# Mutating a nanobody against a Lactobacillus PAC domain-containing protein

The target is a PAC domain-containing protein from Lactobacillus.

Target sequence: MNLFSIHMPKSVSKVKAIVDDLRSGRKDKHAFWFEVRGRFVYIQYLAVRNKAGEYLGVLEVLQDITDLRALQGKKKEL

Starting nanobody, numbered sequentially along the chain: QVQLAESGGGLVQAGGSLRLSCAASGRIPSNYEEGWFRQAPGKERDFVAGIDLSDGSTYYADSVKGRFTITRDNYKNTLYLQMDSLKPEDTAVYYCKGQRRSRSGGIIVAVWGQGTLVTVSS

Predicted starting complex, target first:
Amino acid sequence: MNLFSIHMPKSVSKVKAIVDDLRSGRKDKHAFWFEVRGRFVYIQYLAVRNKAGEYLGVLEVLQDITDLRALQGKKKEL
Amino acid sequence: QVQLAESGGGLVQAGGSLRLSCAASGRIPSNYEEGWFRQAPGKERDFVAGIDLSDGSTYYADSVKGRFTITRDNYKNTLYLQMDSLKPEDTAVYYCKGQRRSRSGGIIVAVWGQGTLVTVSS
């Protein structure tokens, strides 16, 4: 199973706009969320910069937050 | 965290060959995979080839099987894509991606390179 093929909604215009915003410094983050196959997915794209502020690339963080969204009440004890 | 830098793009005639490089720097995590993606004008960013560093397994999109070869030099931490029998349809910006899955499996963290342009002329 190719794990690279299953993790992204595909949109040509969105990807370019995300990268342009991050490279330019207009934004340091973009986030998106959607449901696929019964799971709720949250994706962040974060600019990576060195100490001089130079753009080095994009960090993508994908999380399945289905169970987190279902939490109710509170748990403050072990 | 890993930082990725692609190189090796350029202009090449149909039928020709080109090799892309992606140098990885920083700490290389466990459960790490690397791959190549490409984005042609007006199209979505598509998977090209990938390698799972844990067991060396390689994967290819159907459109490139038999023509492209992914390899990795683990001493240099450099990923390669050998592209043979190039076609005008292979024209795209090529991106290197590295990703790891958390031990629990609920989080995927990935880093993308800046891209390198490949133009295949007829």

All structures and binding outcomes here are computed predictions, and none has been checked by experiment.

## CDR1, CDR2 and the CDR3 backbone

Trial 1. The binder's Gly35, in CDR1, only grazes target Phe4. Is binding preserved when Gly35 changes to Lys?

Result: Yes, predicted binding is essentially preserved, and the starting design remains the baseline. Lys35 finds no lasting partner, while binder Ile108 gains contact with target Leu3 and binder Gln114 with target Leu56, to no clear benefit.

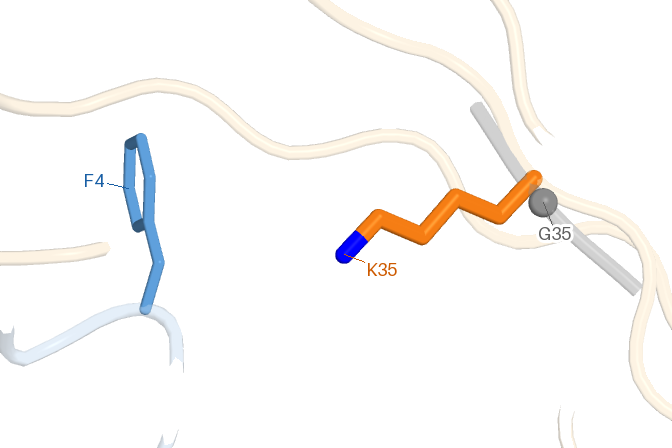
Gly35 to Lys near target Phe4, with the old residue in gray, the new one in orange and the target in blue. Only one of the repeated predictions is pictured each time, with dashes for its possible hydrogen bonds; the description keeps to bonds found in a majority of the models.

Trial 2. Binder Ala110, in CDR3, shares a backbone hydrogen bond with target Glu60. If the budget covers only variants that improve binding, does Ala110 to Tyr qualify?

Result: It doesn't; predicted binding goes down. The variant cannot be placed reliably on the target, perhaps because a large ring fits poorly where the backbones meet.

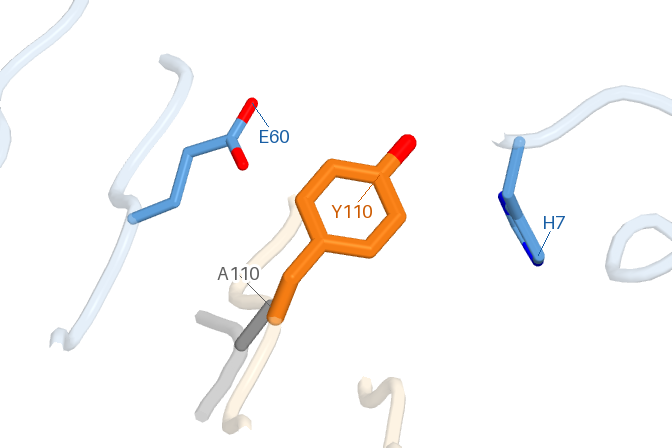
Ala110 to Tyr, with target His7 and Glu60.

Trial 3. In CDR3, binder Ile107 rests against target Gln63, and binder Val109 against target Leu59 and Val61. Does combining Ile107 to Val with Val109 to Pro hurt binding?

Result: Yes, it hurts predicted binding, and the binder's position becomes uncertain. This stretch pairs with a target strand, an arrangement proline could distort, but the effects of the two mutations cannot be separated.

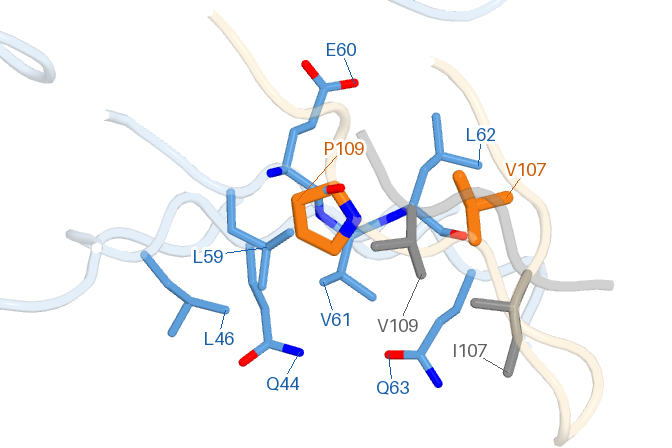
Ile107 to Val and Val109 to Pro, laid onto the earlier pose beside target Leu59, Val61 and Gln63.

Trial 4. Binder Gly35 lies just within reach of target Phe4. Is binding preserved in the Gly35 to Leu variant?

Result: No, it is predicted to be reduced, and no dependable pose emerges. Size alone is an unlikely cause, since lysine is tolerated here, and the contacts offer no explanation.

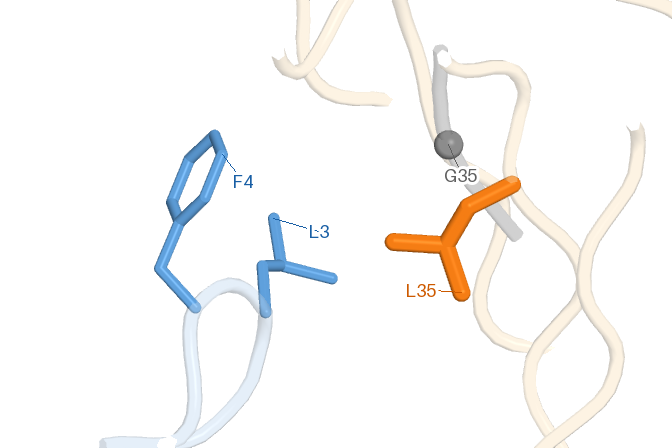
Gly35 to Leu, with target Leu3 and Phe4.

Trial 5. In CDR2, binder Gly50 brushes target Phe4, and binder Tyr59 brushes target Met1 and Asn2. Does Gly50 to Ser with Tyr59 to Thr qualify as an improvement?

Result: It doesn't; predicted binding is flat, so neither is kept. Ser50 settles against target Phe4, while Thr59 makes no regular contact. The pose shifts, bringing binder Phe37 to target Ser5 and binder Gln39 to target Lys10 and Val12. However, the backbone bonds from binder Gly106 to target Asp64 and from binder Trp112 to target Val58 disappear, so gains and losses may cancel.

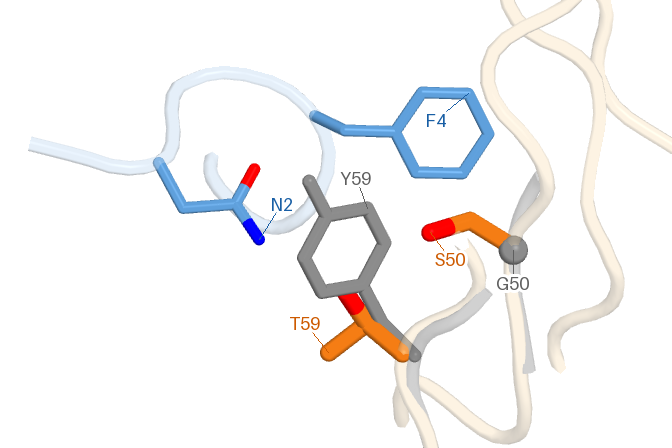
Gly50 to Ser and Tyr59 to Thr near target Asn2 and Phe4, with the old binder laid onto the new pose.

Trial 6. Binder Ile108 and Ala110 form backbone hydrogen bonds with target Leu62 and Glu60, respectively. Does Ile108 to Pro with Ala110 to Tyr hurt binding?

Result: Yes, modelled binding suffers, and the pose is unresolved. Proline lacks the amide hydrogen used in strand pairing, but Tyr110 is harmful by itself, so the proline's share is unknown.

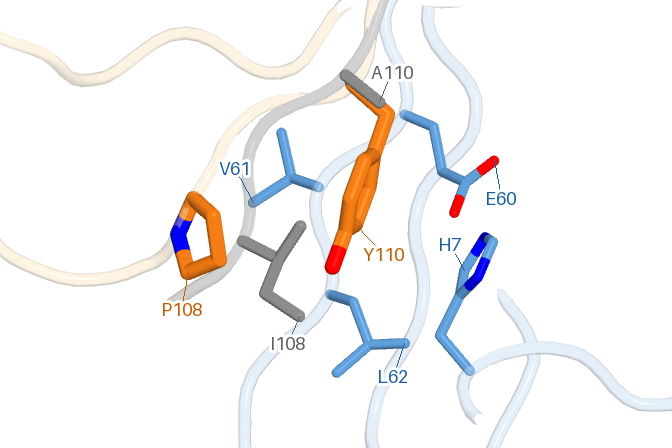
Ile108 to Pro and Ala110 to Tyr, laid onto the earlier pose beside target His7, Glu60, Val61 and Leu62.

Trial 7. In CDR3, binder Gln99 leans on target Phe4, while binder Ala110 pairs with target Glu60. Is binding preserved with Gln99 to Glu and Ala110 to Gly?

Result: No, predicted binding falls, with no trustworthy placement. A negative charge beside the phenylalanine ring could be responsible, as could a backbone loosened by glycine.

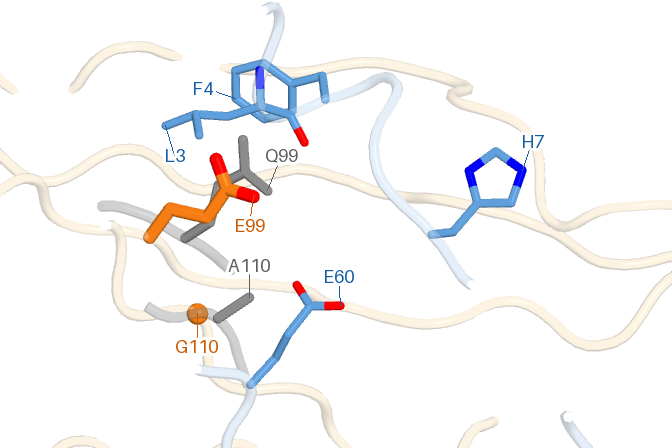
Gln99 to Glu and Ala110 to Gly, with target Leu3, Phe4, His7 and Glu60.

## CDR3 side chains along the target strand and N-terminus

Trial 8. Binder Gln99 touches target Phe4, and binder Gly106 bonds to the backbone of target Asp64. With a budget only for better binders, does Gln99 to Phe plus Gly106 to Arg qualify?

Result: It qualifies; predicted binding goes up, and both mutations enter the baseline. Arg106 keeps the backbone bond and adds salt bridges to target Asp64 and Asp67, despite the like charge of target Arg39 nearby. Phe99 has no consistent partner, and binder Trp112 gains contact with target Tyr45. The salt bridges are a plausible cause, though this trial isolates neither mutation.

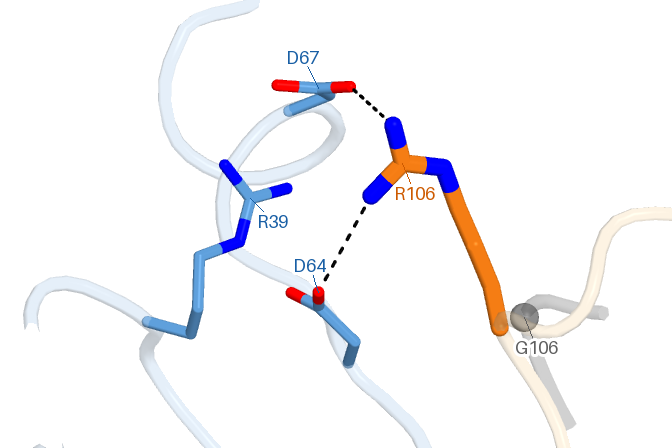
Gly106 to Arg, with target Arg39, Asp64 and Asp67.

Trial 9. Binder Arg100, in CDR3, has no stable contact with the target. Does Arg100 to Val hurt binding?

Result: No, predicted binding is essentially unchanged, and the baseline keeps Arg100. Valine does not engage the target either, which probably explains the tolerance.

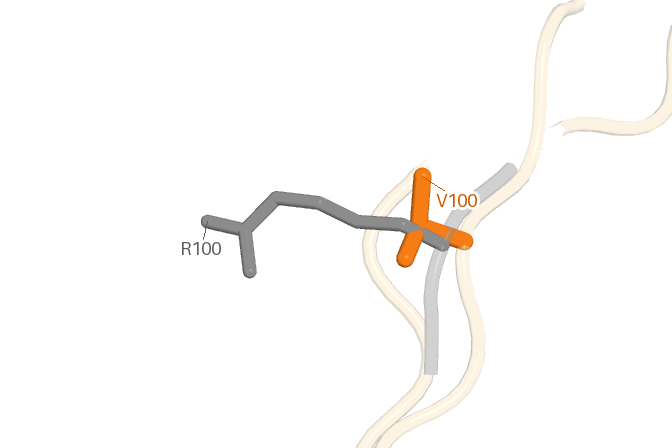
Arg100 to Val, with no target residue close enough to draw.

Trial 10. The neighbouring binder residue, Arg101, lies against target Met1. Does binding survive changing Arg101 to Pro intact?

Result: No, it is reduced in the prediction. Pro101 holds no contact with the target, and binder Ile108 stops packing against target Leu62. Proline may both remove a useful side chain and reshape the loop.

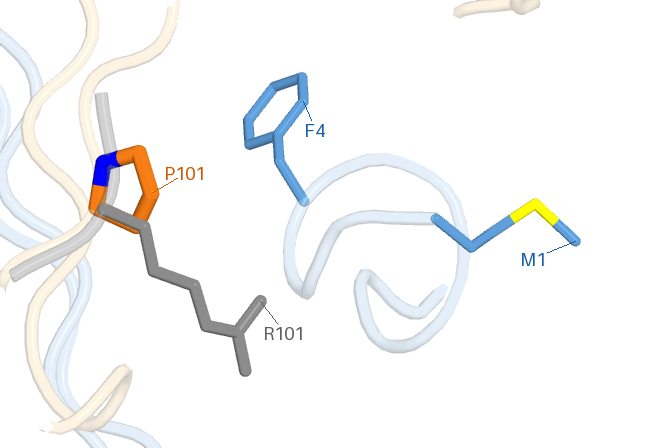
Arg101 to Pro, with target Met1 and Phe4.

Trial 11. Binder Ala110 meets target Glu60 through its backbone. Does Ala110 to His earn a place in a budget reserved for improvements?

Result: It doesn't; predicted binding drops sharply. His110 retains the backbone bond and also presses against Glu60, so the contacts do not explain the loss. Taken with the tyrosine result, it suggests that rings are poorly accommodated here.

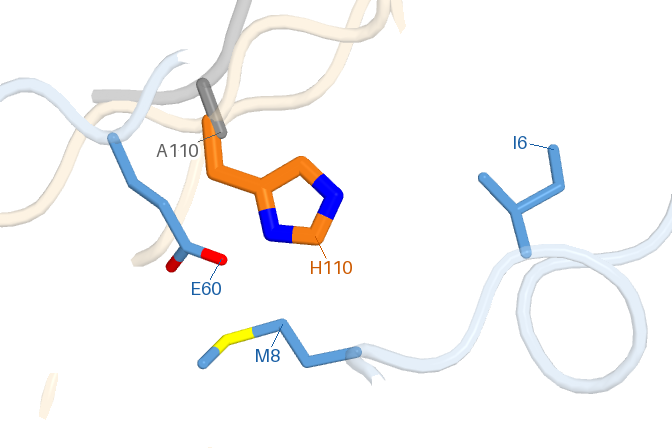
Ala110 to His, with target Ile6, Met8 and Glu60.

Trial 12. Binder Arg101 touches target Met1, and binder Ile108 both packs against target Leu62 and bonds to its backbone. Does Arg101 to Pro with Ile108 to Ala hurt binding?

Result: Yes, it hurts predicted binding badly. Pro101 again lacks a partner, while Ala108 keeps the backbone bond and meets target Phe4. In a shifted pose, binder Trp112 loses its packing with target Tyr45 and Val58, and binder Gln114 its hydrogen bond to target Tyr55. These framework losses may be why the pair fares worse than Pro101 alone.

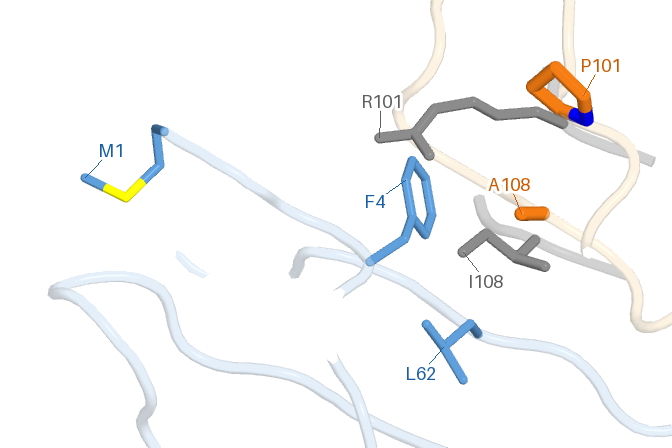
Arg101 to Pro and Ile108 to Ala, with target Met1, Phe4 and Leu62.

Trial 13. Binder Arg106 forms salt bridges with target Asp64 and Asp67, and binder Ala110 pairs with target Glu60. Is binding preserved with Arg106 to Glu and Ala110 to Asp?

Result: No, computed binding is greatly reduced, and no reliable pose is found. Both mutations put negative charge near acidic target residues, making repulsion a likely contributor.

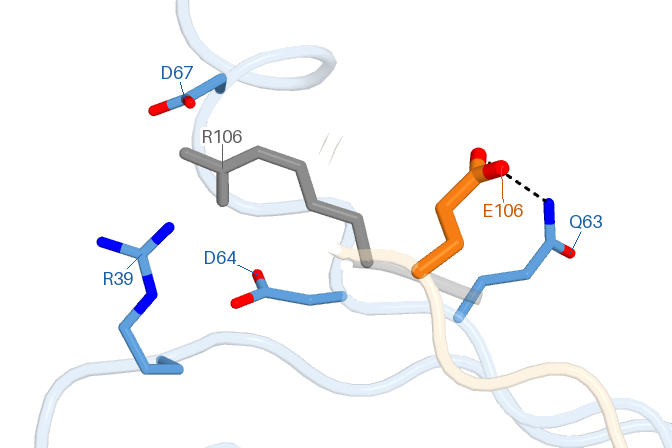
Arg106 to Glu from the double mutant, with target Arg39, Gln63, Asp64 and Asp67.

Trial 14. Binder Arg106 sits close to target Arg39 as well as its partners Asp64 and Asp67. Does Arg106 to Glu alone qualify as a gain?

Result: It doesn't; predicted binding goes down. Glu106 keeps the backbone bond but loses the salt bridges and faces the like charge of target Asp67. Elsewhere, binder Phe99 reaches target Met8, and binder Glu44 leaves target Lys10. The target's aspartates appear to matter more here than its arginine.

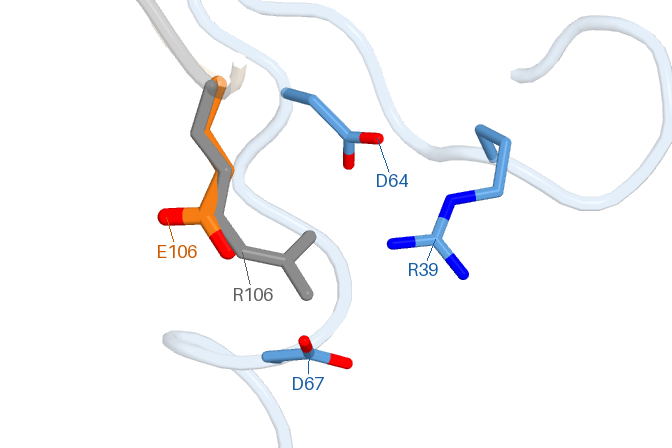
Arg106 to Glu, with target Arg39, Asp64 and Asp67.

Trial 15. Binder Ile107 rests on target Gln63. Does Ile107 to Asn hurt binding?

Result: Yes, predicted binding is far weaker, and the binder's placement is unclear. Isoleucine favors an extended backbone more than asparagine does, so the mutation may undermine the strand pairing.

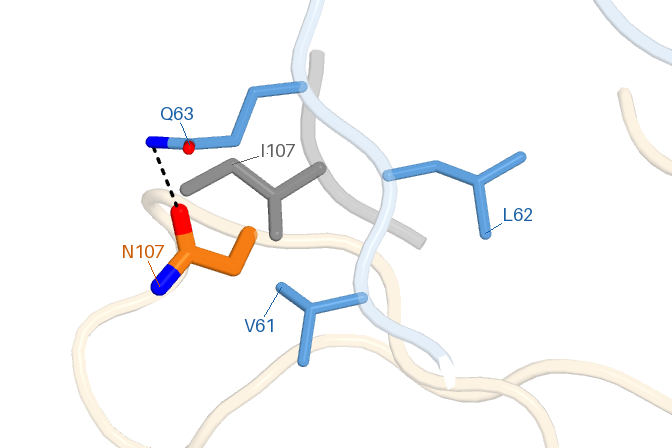
Ile107 to Asn, with target Val61, Leu62 and Gln63.

## Around target Leu62 and Phe4

Trial 16. Binder Ile108 contacts target Leu62 through both packing and a backbone bond. Is binding preserved with Ile108 to Ala alone?

Result: Preserved and improved in the prediction, so Ala108 joins the baseline. It keeps both interactions with Leu62 and also touches target Phe4. The pose shifts: binder Glu33 and Phe37 meet target Ile6, and binder Phe99 meets target Ser5, while binder Glu44 and Ile107 part from target Lys10 and Gln63, respectively. The smaller side chain may let the target's N-terminal loop settle differently. The same mutation fares badly alongside Pro101, so its benefit depends on context.

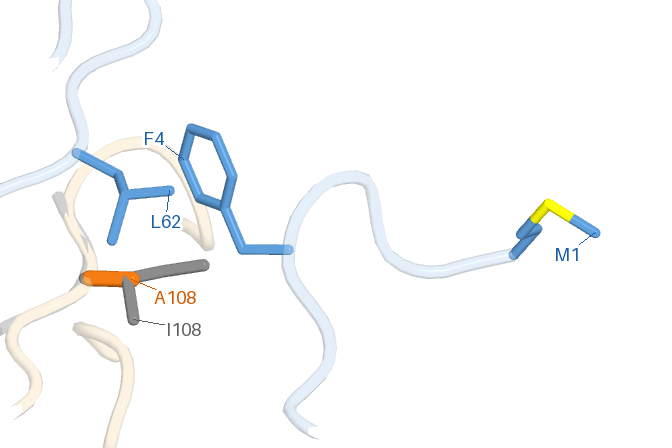
Ile108 to Ala, with target Met1, Phe4 and Leu62.

Trial 17. Binder Phe99 now lies against target Phe4, Ser5 and Ile6. If only improvements are affordable, does Phe99 to Met qualify?

Result: It qualifies; predicted binding rises, and Met99 enters the baseline. It touches the same residues, so the contacts alone do not explain the gain. Its flexible chain may follow the loop better than a rigid ring.

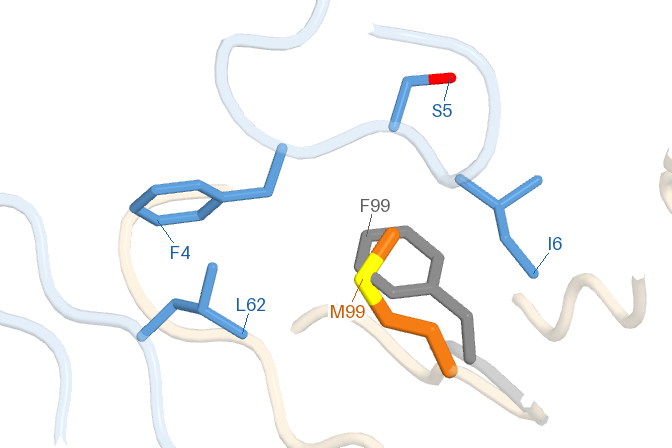
Phe99 to Met, with target Phe4, Ser5, Ile6 and Leu62.

## The whole interface

The best design carries Gln99 to Met, Gly106 to Arg and Ile108 to Ala. Its predicted binding is far better than that of the starting design, although confidence in the modelled interface is moderate.

Final sequence: QVQLAESGGGLVQAGGSLRLSCAASGRIPSNYEEGWFRQAPGKERDFVAGIDLSDGSTYYADSVKGRFTITRDNYKNTLYLQMDSLKPEDTAVYYCKGMRRSRSGRIAVAVWGQGTLVTVSS

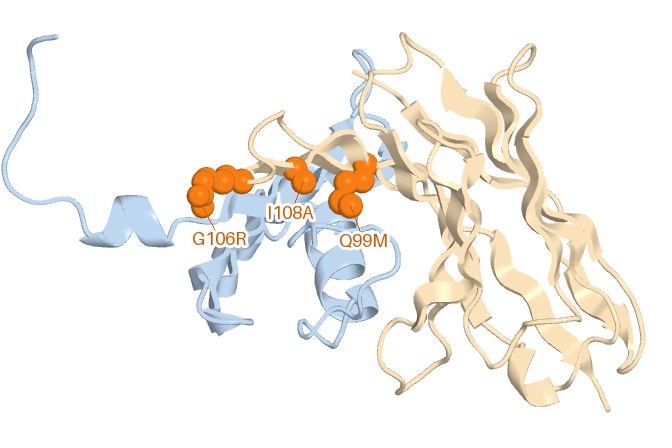
The final complex, with the target in pale blue, the binder in pale orange and side chains that differ from the start as orange spheres.

What does this target want from a binder?

The predictions favor a CDR3 that pairs with the target strand, with binder positions 106, 108 and 110 bonding to the backbones of target Asp64, Leu62 and Glu60. The binder's framework Trp112 extends this pairing to target Val58 and nestles among target Val15, Val19 and Tyr45. Binder Lys97 forms a salt bridge with target Glu60, while binder Glu33, Phe37, Phe47, Met99 and Arg101 hold the target's N-terminal loop.

Among the binder side chains tried, the predictions favor positive arginine at 106, small alanine at 108 and 110, strand-forming isoleucine at 107, flexible and hydrophobic methionine at 99, and the original arginine at 101. They disfavor rings at 110, glutamate at 106, asparagine at 107, proline at 101 and leucine at 35. Proline at 108 or 109 and glycine or aspartate at 110 also look risky, though each appears only alongside another mutation.